Q: The target is aspartate racemase from Alkaliphilus serpentinus. What chemical problem does this site pose?

A: Nonpolar side chains on its helices and loops lie beside charged ones. A binder has to cover the greasy patches while accommodating groups that prefer water. Every structure and outcome here is computed, and none is measured.

Q: The target sequence is: MCFNELKKEINIPILNIIDETIKKVGSNRKITIFATETTFNSGLYQEGLSNSDNQFIFKDSWQERINTIIQMIKETRELYEIGFYWDELIKDAIETDVVDIIIACTDLSVLKNNFSDKVNFIDSSQVLAESVEKEYLKY

The starting minibinder is: NLSEEERKELIIRAVAEAFGGLSIAEEFIVSLIFDELYPYVEGLSEEEQIREFVRIFRGVSPQ

Structure prediction before any mutation:
């Protein structure tokens, strides 16, 4: 592969994706985030969401469950078995009255999101793909 | 000749081969990018399409 190409390069910084994902959230929403522990502990999503009368909801036990789901995804391609644990996590979030679940981990994005009639999903992987399209259409 | 879904699978495999394999999450990202971009590249030859998606994925892949 030749690195000296005159064609446009696609380069999507991770901080832009966080900002663009946060922009999908409205105002006065009860929100949670399912992400890697590193992403969650960075505080960048929580800080960005605090400016619009949004209420961030997260139970301490959820991060360990998320971490386990992520590890299972990395260890197997048999996603059906993982879906049960994912569904249980989503149901628990719905019981806290969140209306938006941000999915901010590419590994988690491969899972099917049931219960979309009860809660809205905002997936950073979809935001990434949309950002790639936007960059592709620039000259 | 190929359906859009068959074309998507061909592109995912070609990108995976170019990168020495992809995780399931990486394959899913290629799939999402395909869905957004295919209308703009569907007129290119198969070889050109593969080259474009390999180039695009390199730009979103950190390594």

How do they meet?

A: Binder helix 2 lays Phe28, Ile29, Leu32, Ile33, Leu37, Tyr40 and Val41 against the target, mostly along the helix spanning Ser125 to Leu137. Binder helix 3 reaches target Lys7, Ile10 and Tyr136.

Q: Call the best design so far the parent. What does A25S+E27K+L32Y+L37F do to it?

A: Computed binding goes down sharply, and no reliable pose emerges. Binder Glu27 gives up the negative charge that pairs with target Arg77, and Ala25 turns polar beside target Thr106 and Asp107. Aromatic rings replace the leucines against target Ser125 and Tyr136, perhaps crowding them. Any of these could contribute.

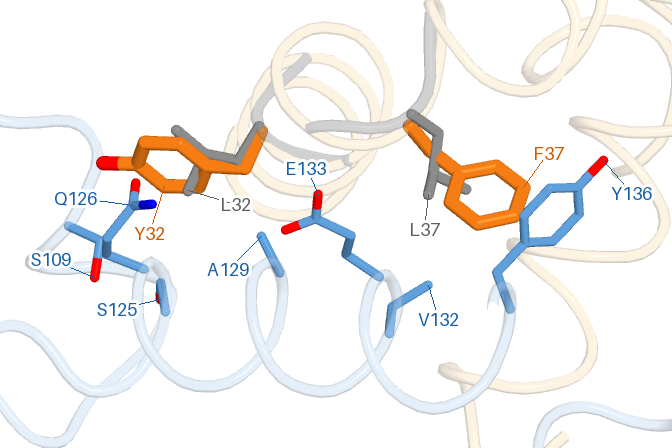
L32Y+L37F is laid onto the parent's pose near target Ser125 and Tyr136, with old side chains gray, new ones orange and target residues blue. Throughout, dashed lines are the polar contacts of just the one model drawn; the description keeps to bonds found in a majority of the models.

Q: What about L22Q+V60A?

A: This candidate is a much poorer predicted binder, with no dependable placement. Both positions are in loops. Binder Leu22 hydrogen-bonds to target Arg77 through its backbone, which glutamine retains, and Val60 only grazes target Ile10, Ile12, Leu128 and Val132. Those contacts do not readily explain so large a loss.

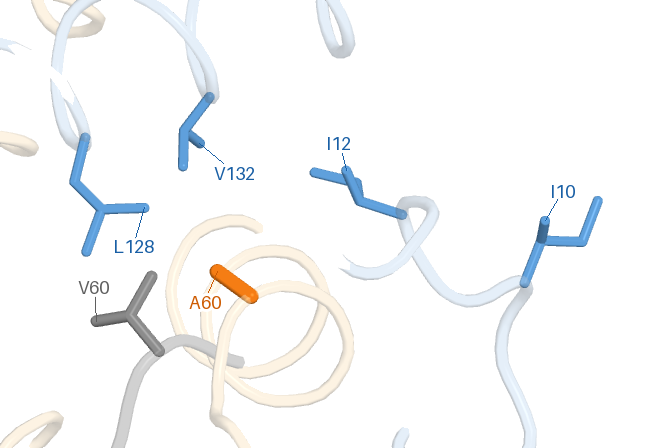
V60A is shown with target Ile10, Ile12, Leu128 and Val132.

Q: And F28M+I33A+Y40M+V41L?

A: The modelled interaction gets far weaker, leaving the pose uncertain. Helix 2 loses one ring against target Ser109 and Val110, and another whose hydroxyl can hydrogen-bond to target Glu133. Alanine also offers less than isoleucine to target Ala129 and Val132, so packing plausibly suffers in several places.

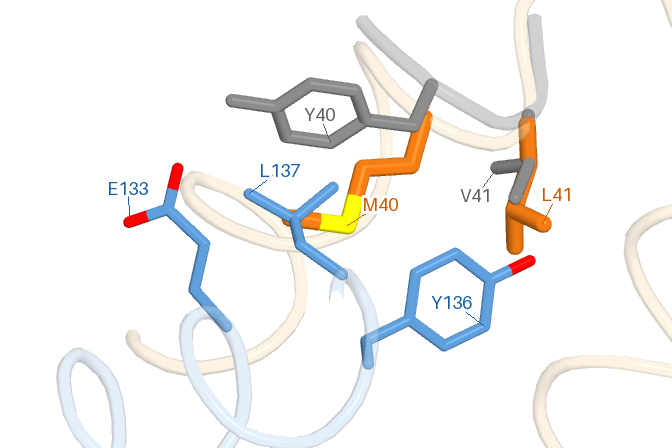
Y40M+V41L is overlaid on the parent's pose beside target Glu133, Tyr136 and Leu137.

Q: How does L32I+I56T fare?

A: It is predicted to be very harmful, and no clear docking results. Binder Leu32 rests on target Ser125, and isoleucine moves its branch nearer the backbone. Binder Ile56 meets target Ile10 and Tyr136, where threonine may bury a hydroxyl without a partner.

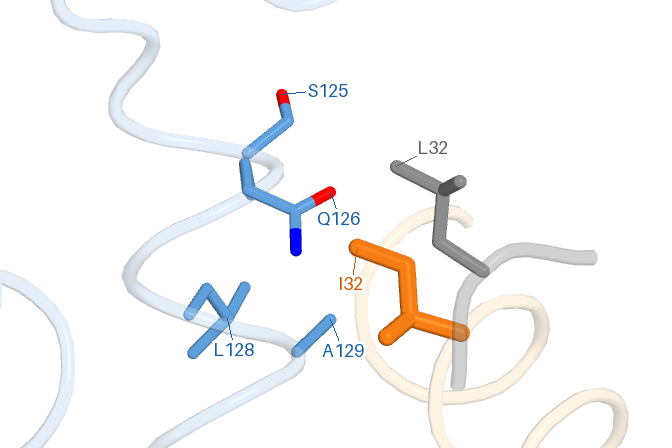
L32I appears with target Ser125, Gln126, Leu128 and Ala129.

Q: What happens with L37K+E52K?

A: Computed binding goes down steeply, without a trustworthy pose. Replacing binder Leu37, which lies against target Glu133 and Tyr136, puts charge in a packing position. Replacing Glu52 removes a hydrogen-bond acceptor for target Tyr136 and may introduce repulsion from target Lys7.

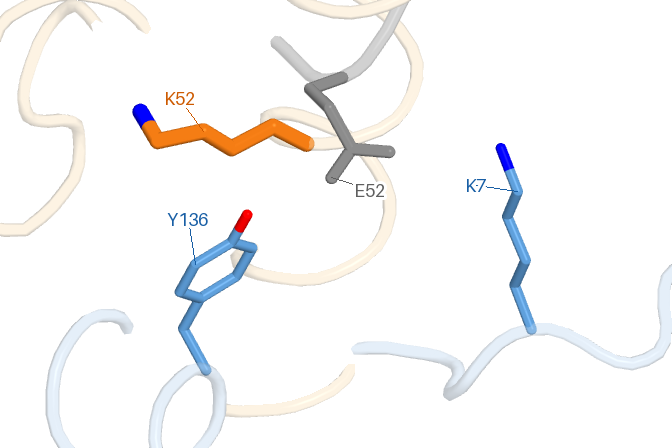
E52K is placed on the parent's pose near target Lys7 and Tyr136.

Q: And L32F+I56L?

A: This is expected to be a much weaker binder, and its position is unresolved. Both substitutions stay nonpolar, which suggests that shape matters against target Ser125, against target Ile10 and Tyr136, or in both places.

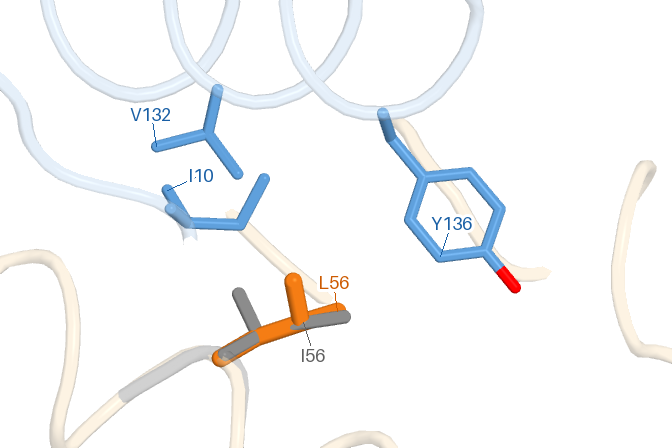
I56L is overlaid on the parent's pose with target Ile10, Val132 and Tyr136.

Q: What does I33L+I56V do?

A: The modelled interaction gets weaker. Binder Leu33 still meets target Ala129 and Val132, and Val56 still meets target Ile10 and Tyr136. Elsewhere, binder Val60 gains target Leu128, while Leu22 loses its backbone hydrogen bond to target Arg77. A subtle change in fit is possible, but neither substitution can be singled out.

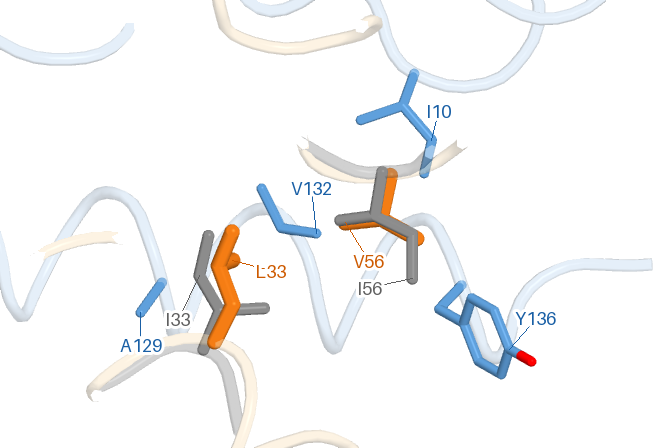
I33L+I56V is shown against target Ile10, Ala129, Val132 and Tyr136.

Q: How about V54A+R58L?

A: It is a far poorer predicted binder. Neither helix 3 position touches the target consistently, before or after. Yet binder Leu22 and Arg55 lose their hydrogen bonds to target Arg77 and Lys8, and Ile29 leaves target Leu128. The effect seems indirect, perhaps acting through the binder's own fold.

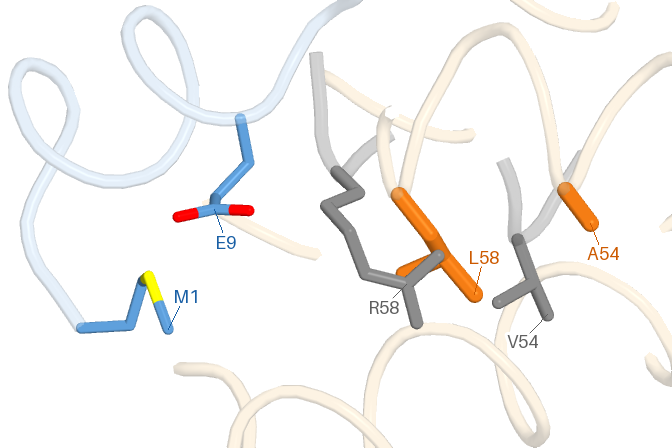
V54A+R58L is drawn with target Met1 and Glu9.

Q: What comes of L44M+S61P?

A: Computed binding goes up greatly, and this candidate becomes the parent. Both loop positions start without a lasting contact. Met44 only brushes target Tyr136, while Pro61 settles against target Ile12, whose backbone now hydrogen-bonds to that of binder Gly59. Binder Val60 and Glu52 gain packing against target Leu128 and Tyr136, although Ile24 leaves target Arg77.

Proline offers a nonpolar ring and restricts the backbone, so it may hold this loop in a suitable shape. Its share cannot be separated from methionine's, and both carry forward.

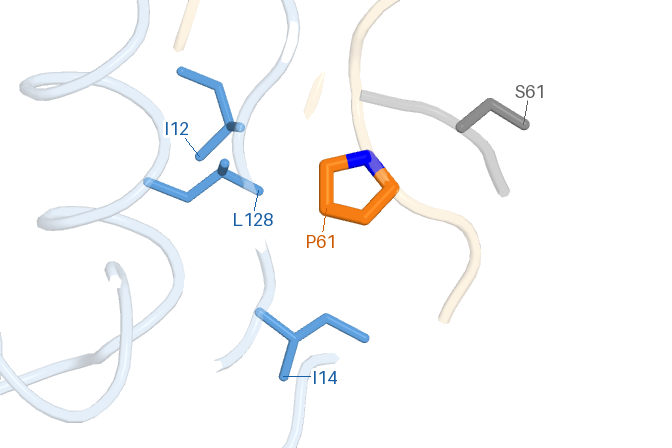
S61P is shown near target Ile12, Ile14 and Leu128.

Q: On that parent, what does E27G+F28M do?

A: It is predicted to be strongly harmful. Binder Glu27 has no regular target partner in this parent, nor does glycine, which may loosen helix 2. Met28 keeps the contacts with target Ser109 and Val110 but lacks the ring's rigid face. Nearby, binder Ala25 loses target Asp107.

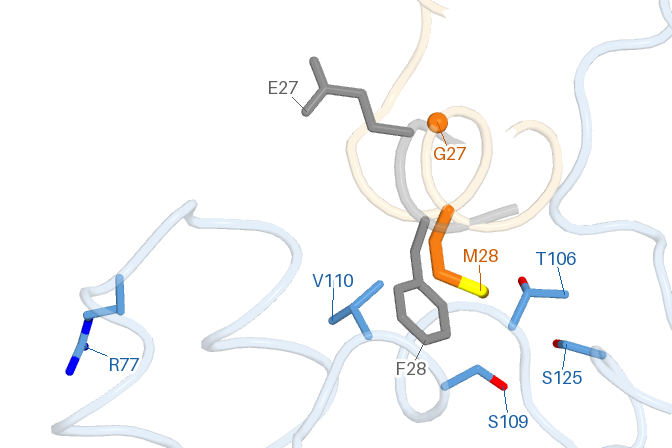
E27G+F28M appears with target Arg77, Ser109 and Val110.

Q: And A25S+P61Q?

A: The modelled interaction gets much weaker. Binder Ser25 keeps its packing and adds a hydrogen bond to target Asp107. However, Gln61 lets go of target Ile12, Gly59 loses its backbone bond there, and Gln63 leaves target Thr106. This fits a role for proline in organizing the loop, and shows that an added hydrogen bond guarantees no net gain.

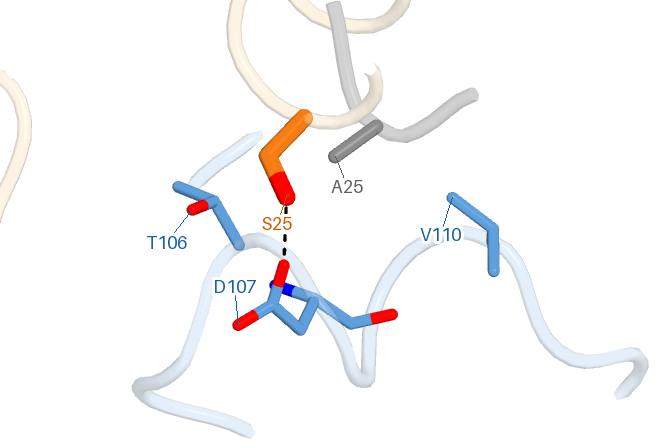
A25S is shown beside target Thr106, Asp107 and Val110.

Q: What about E27L+Y40L?

A: Computed binding goes down a long way. Position 27 stays off the target. Leu40 touches target Tyr136 and Leu137 but cannot make tyrosine's hydrogen bond to target Glu133. The binder shifts, bringing Phe19 onto target Lys7, Glu9 and Ile10, while Arg55 and Gly59 lose their bonds to the target backbone. Tyrosine may therefore help set the alignment.

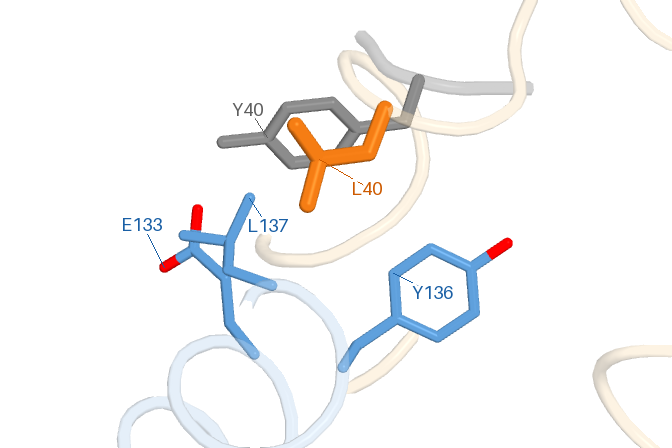
Y40L is drawn with target Glu133, Tyr136 and Leu137.

Q: How does I24L+E27A+G59A+P61S turn out?

A: It is expected to be a far weaker binder. Leu24 makes fuller contact with target Val110, and Ala27 stays clear. Binder positions 59 and 61 both lose target Ile12, and Gln63 loses target Thr106. Removing proline again accompanies this pattern, though alanine may also resist a backbone shape that glycine allows.

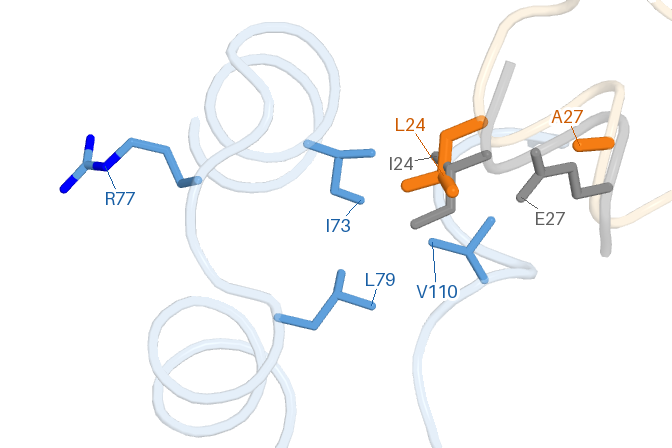
I24L+E27A is shown with target Ile73, Arg77, Leu79 and Val110.

Q: And I33V+E36Y+L37I+Y40G?

A: This is a much poorer predicted binder, with no settled pose. All four positions face the target stretch from Gln126 to Leu137. Glycine removes the tyrosine side chain, while valine and isoleucine branch close to the backbone, so both packing and helix stability may suffer.

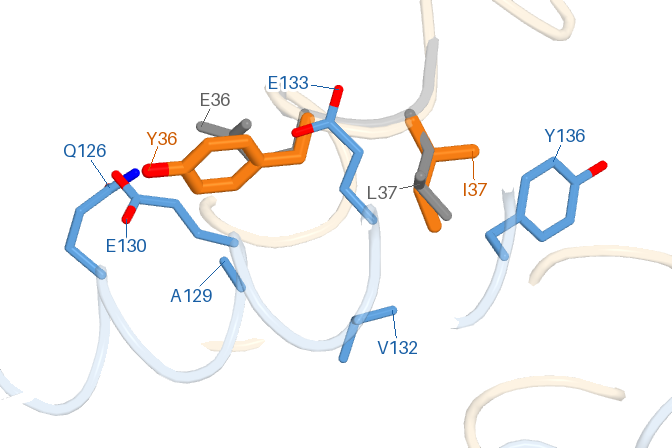
E36Y+L37I is laid onto the parent's pose near target Ala129, Glu130, Glu133 and Tyr136.

Q: What does E27A+E36P give?

A: The pair is predicted to be severely harmful, and no convincing complex forms. Binder Glu27 has no regular contact to lose, but Glu36 hydrogen-bonds to target Gln126 and lies against target Ala129, Glu130 and Glu133. Proline lacks the backbone hydrogen that a helix needs and probably distorts helix 2.

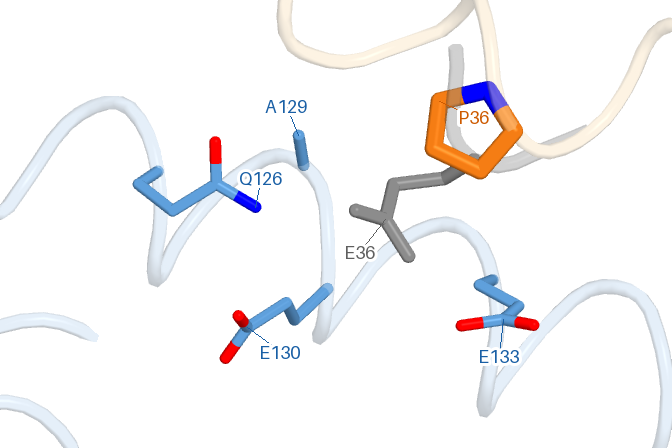
E36P is placed on the parent's pose with target Gln126, Ala129, Glu130 and Glu133.

Q: How about A25Y+Y40V?

A: The modelled interaction gets far weaker, and the placement becomes doubtful. Tyrosine may be too large for binder Ala25's spot against target Thr106 and Asp107. At position 40, valine offers no hydrogen bond to target Glu133 and less reach toward target Leu137.

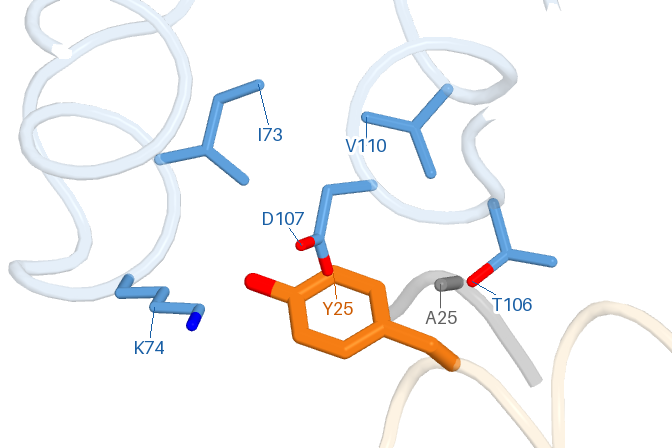
A25Y appears with target Ile73, Thr106, Asp107 and Val110.

Q: And A25G+E36V+I56V+P62L?

A: Computed binding goes up, making this candidate the parent. Val36 gives up the hydrogen bond to target Gln126 but still rests on target Ala129 and Glu133. It also removes a negative charge close to target Glu130 and Glu133, plausibly easing repulsion. Gly25 and Leu62 only skim target Thr106, and Val56 keeps target Ile10 and Tyr136.

Binder Leu32, Leu37 and Pro61 gain packing with target Gln126, Val132 and Leu128, respectively, while Ile33, Glu52 and Gln63 lose it with target Ala129, Tyr136 and Thr106. No substitution earns the credit alone, and I56V also occurs in a poorer predicted binder.

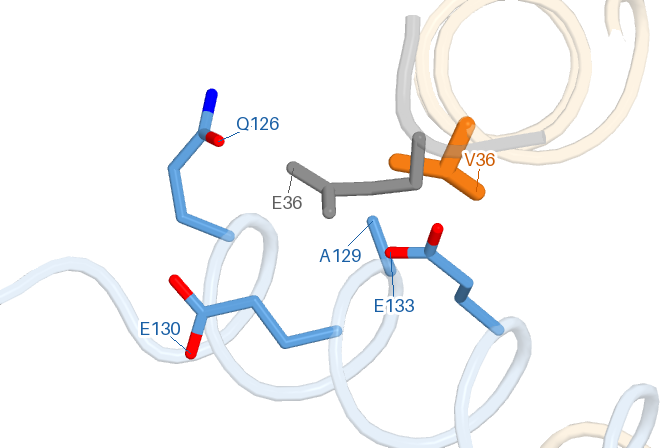
E36V is shown with target Gln126, Ala129, Glu130 and Glu133.

Q: Which design is best overall?

A: The one carrying A25G+E36V+L44M+I56V+S61P+P62L, a far better predicted binder than the start, with a confidently modelled interface.

Its sequence is: NLSEEERKELIIRAVAEAFGGLSIGEEFIVSLIFDVLYPYVEGMSEEEQIREFVRVFRGVPLQ

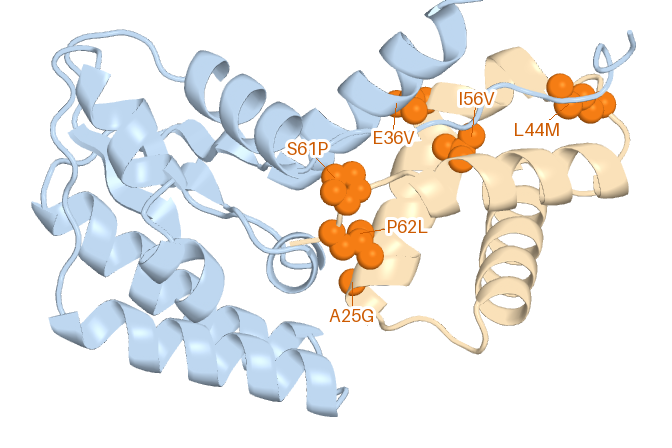
The whole complex shows the target in pale blue and the binder in pale orange, with side chains that differ from the start as orange spheres.

Q: What does this target want from a binder?

A: The predictions favor a closely fitted nonpolar face on helix 2: Phe28 on target Ser109 and Val110, then aliphatic residues at 29, 32, 33, 36, 37 and 41 along the target helix. Tyr40 supplies both packing and a hydrogen bond to target Glu133. On helix 3, they favor Glu52 pairing with target Lys7 and Tyr136, Arg55 bonding to the backbone of target Lys8, and valine or isoleucine at 56. Gly59, Val60 and Pro61 engage target Ile12, Ile14 and Leu128, and Gln63 hydrogen-bonds to target Tyr45 and Ser124.

Because the substitutions come in groups, single-position preferences remain inferences. The predictions favor keeping binder position 25 small, and avoiding negative charge at 36, lysine at 37 or 52, proline within helix 2, and the loss of Phe28, Tyr40 or Pro61.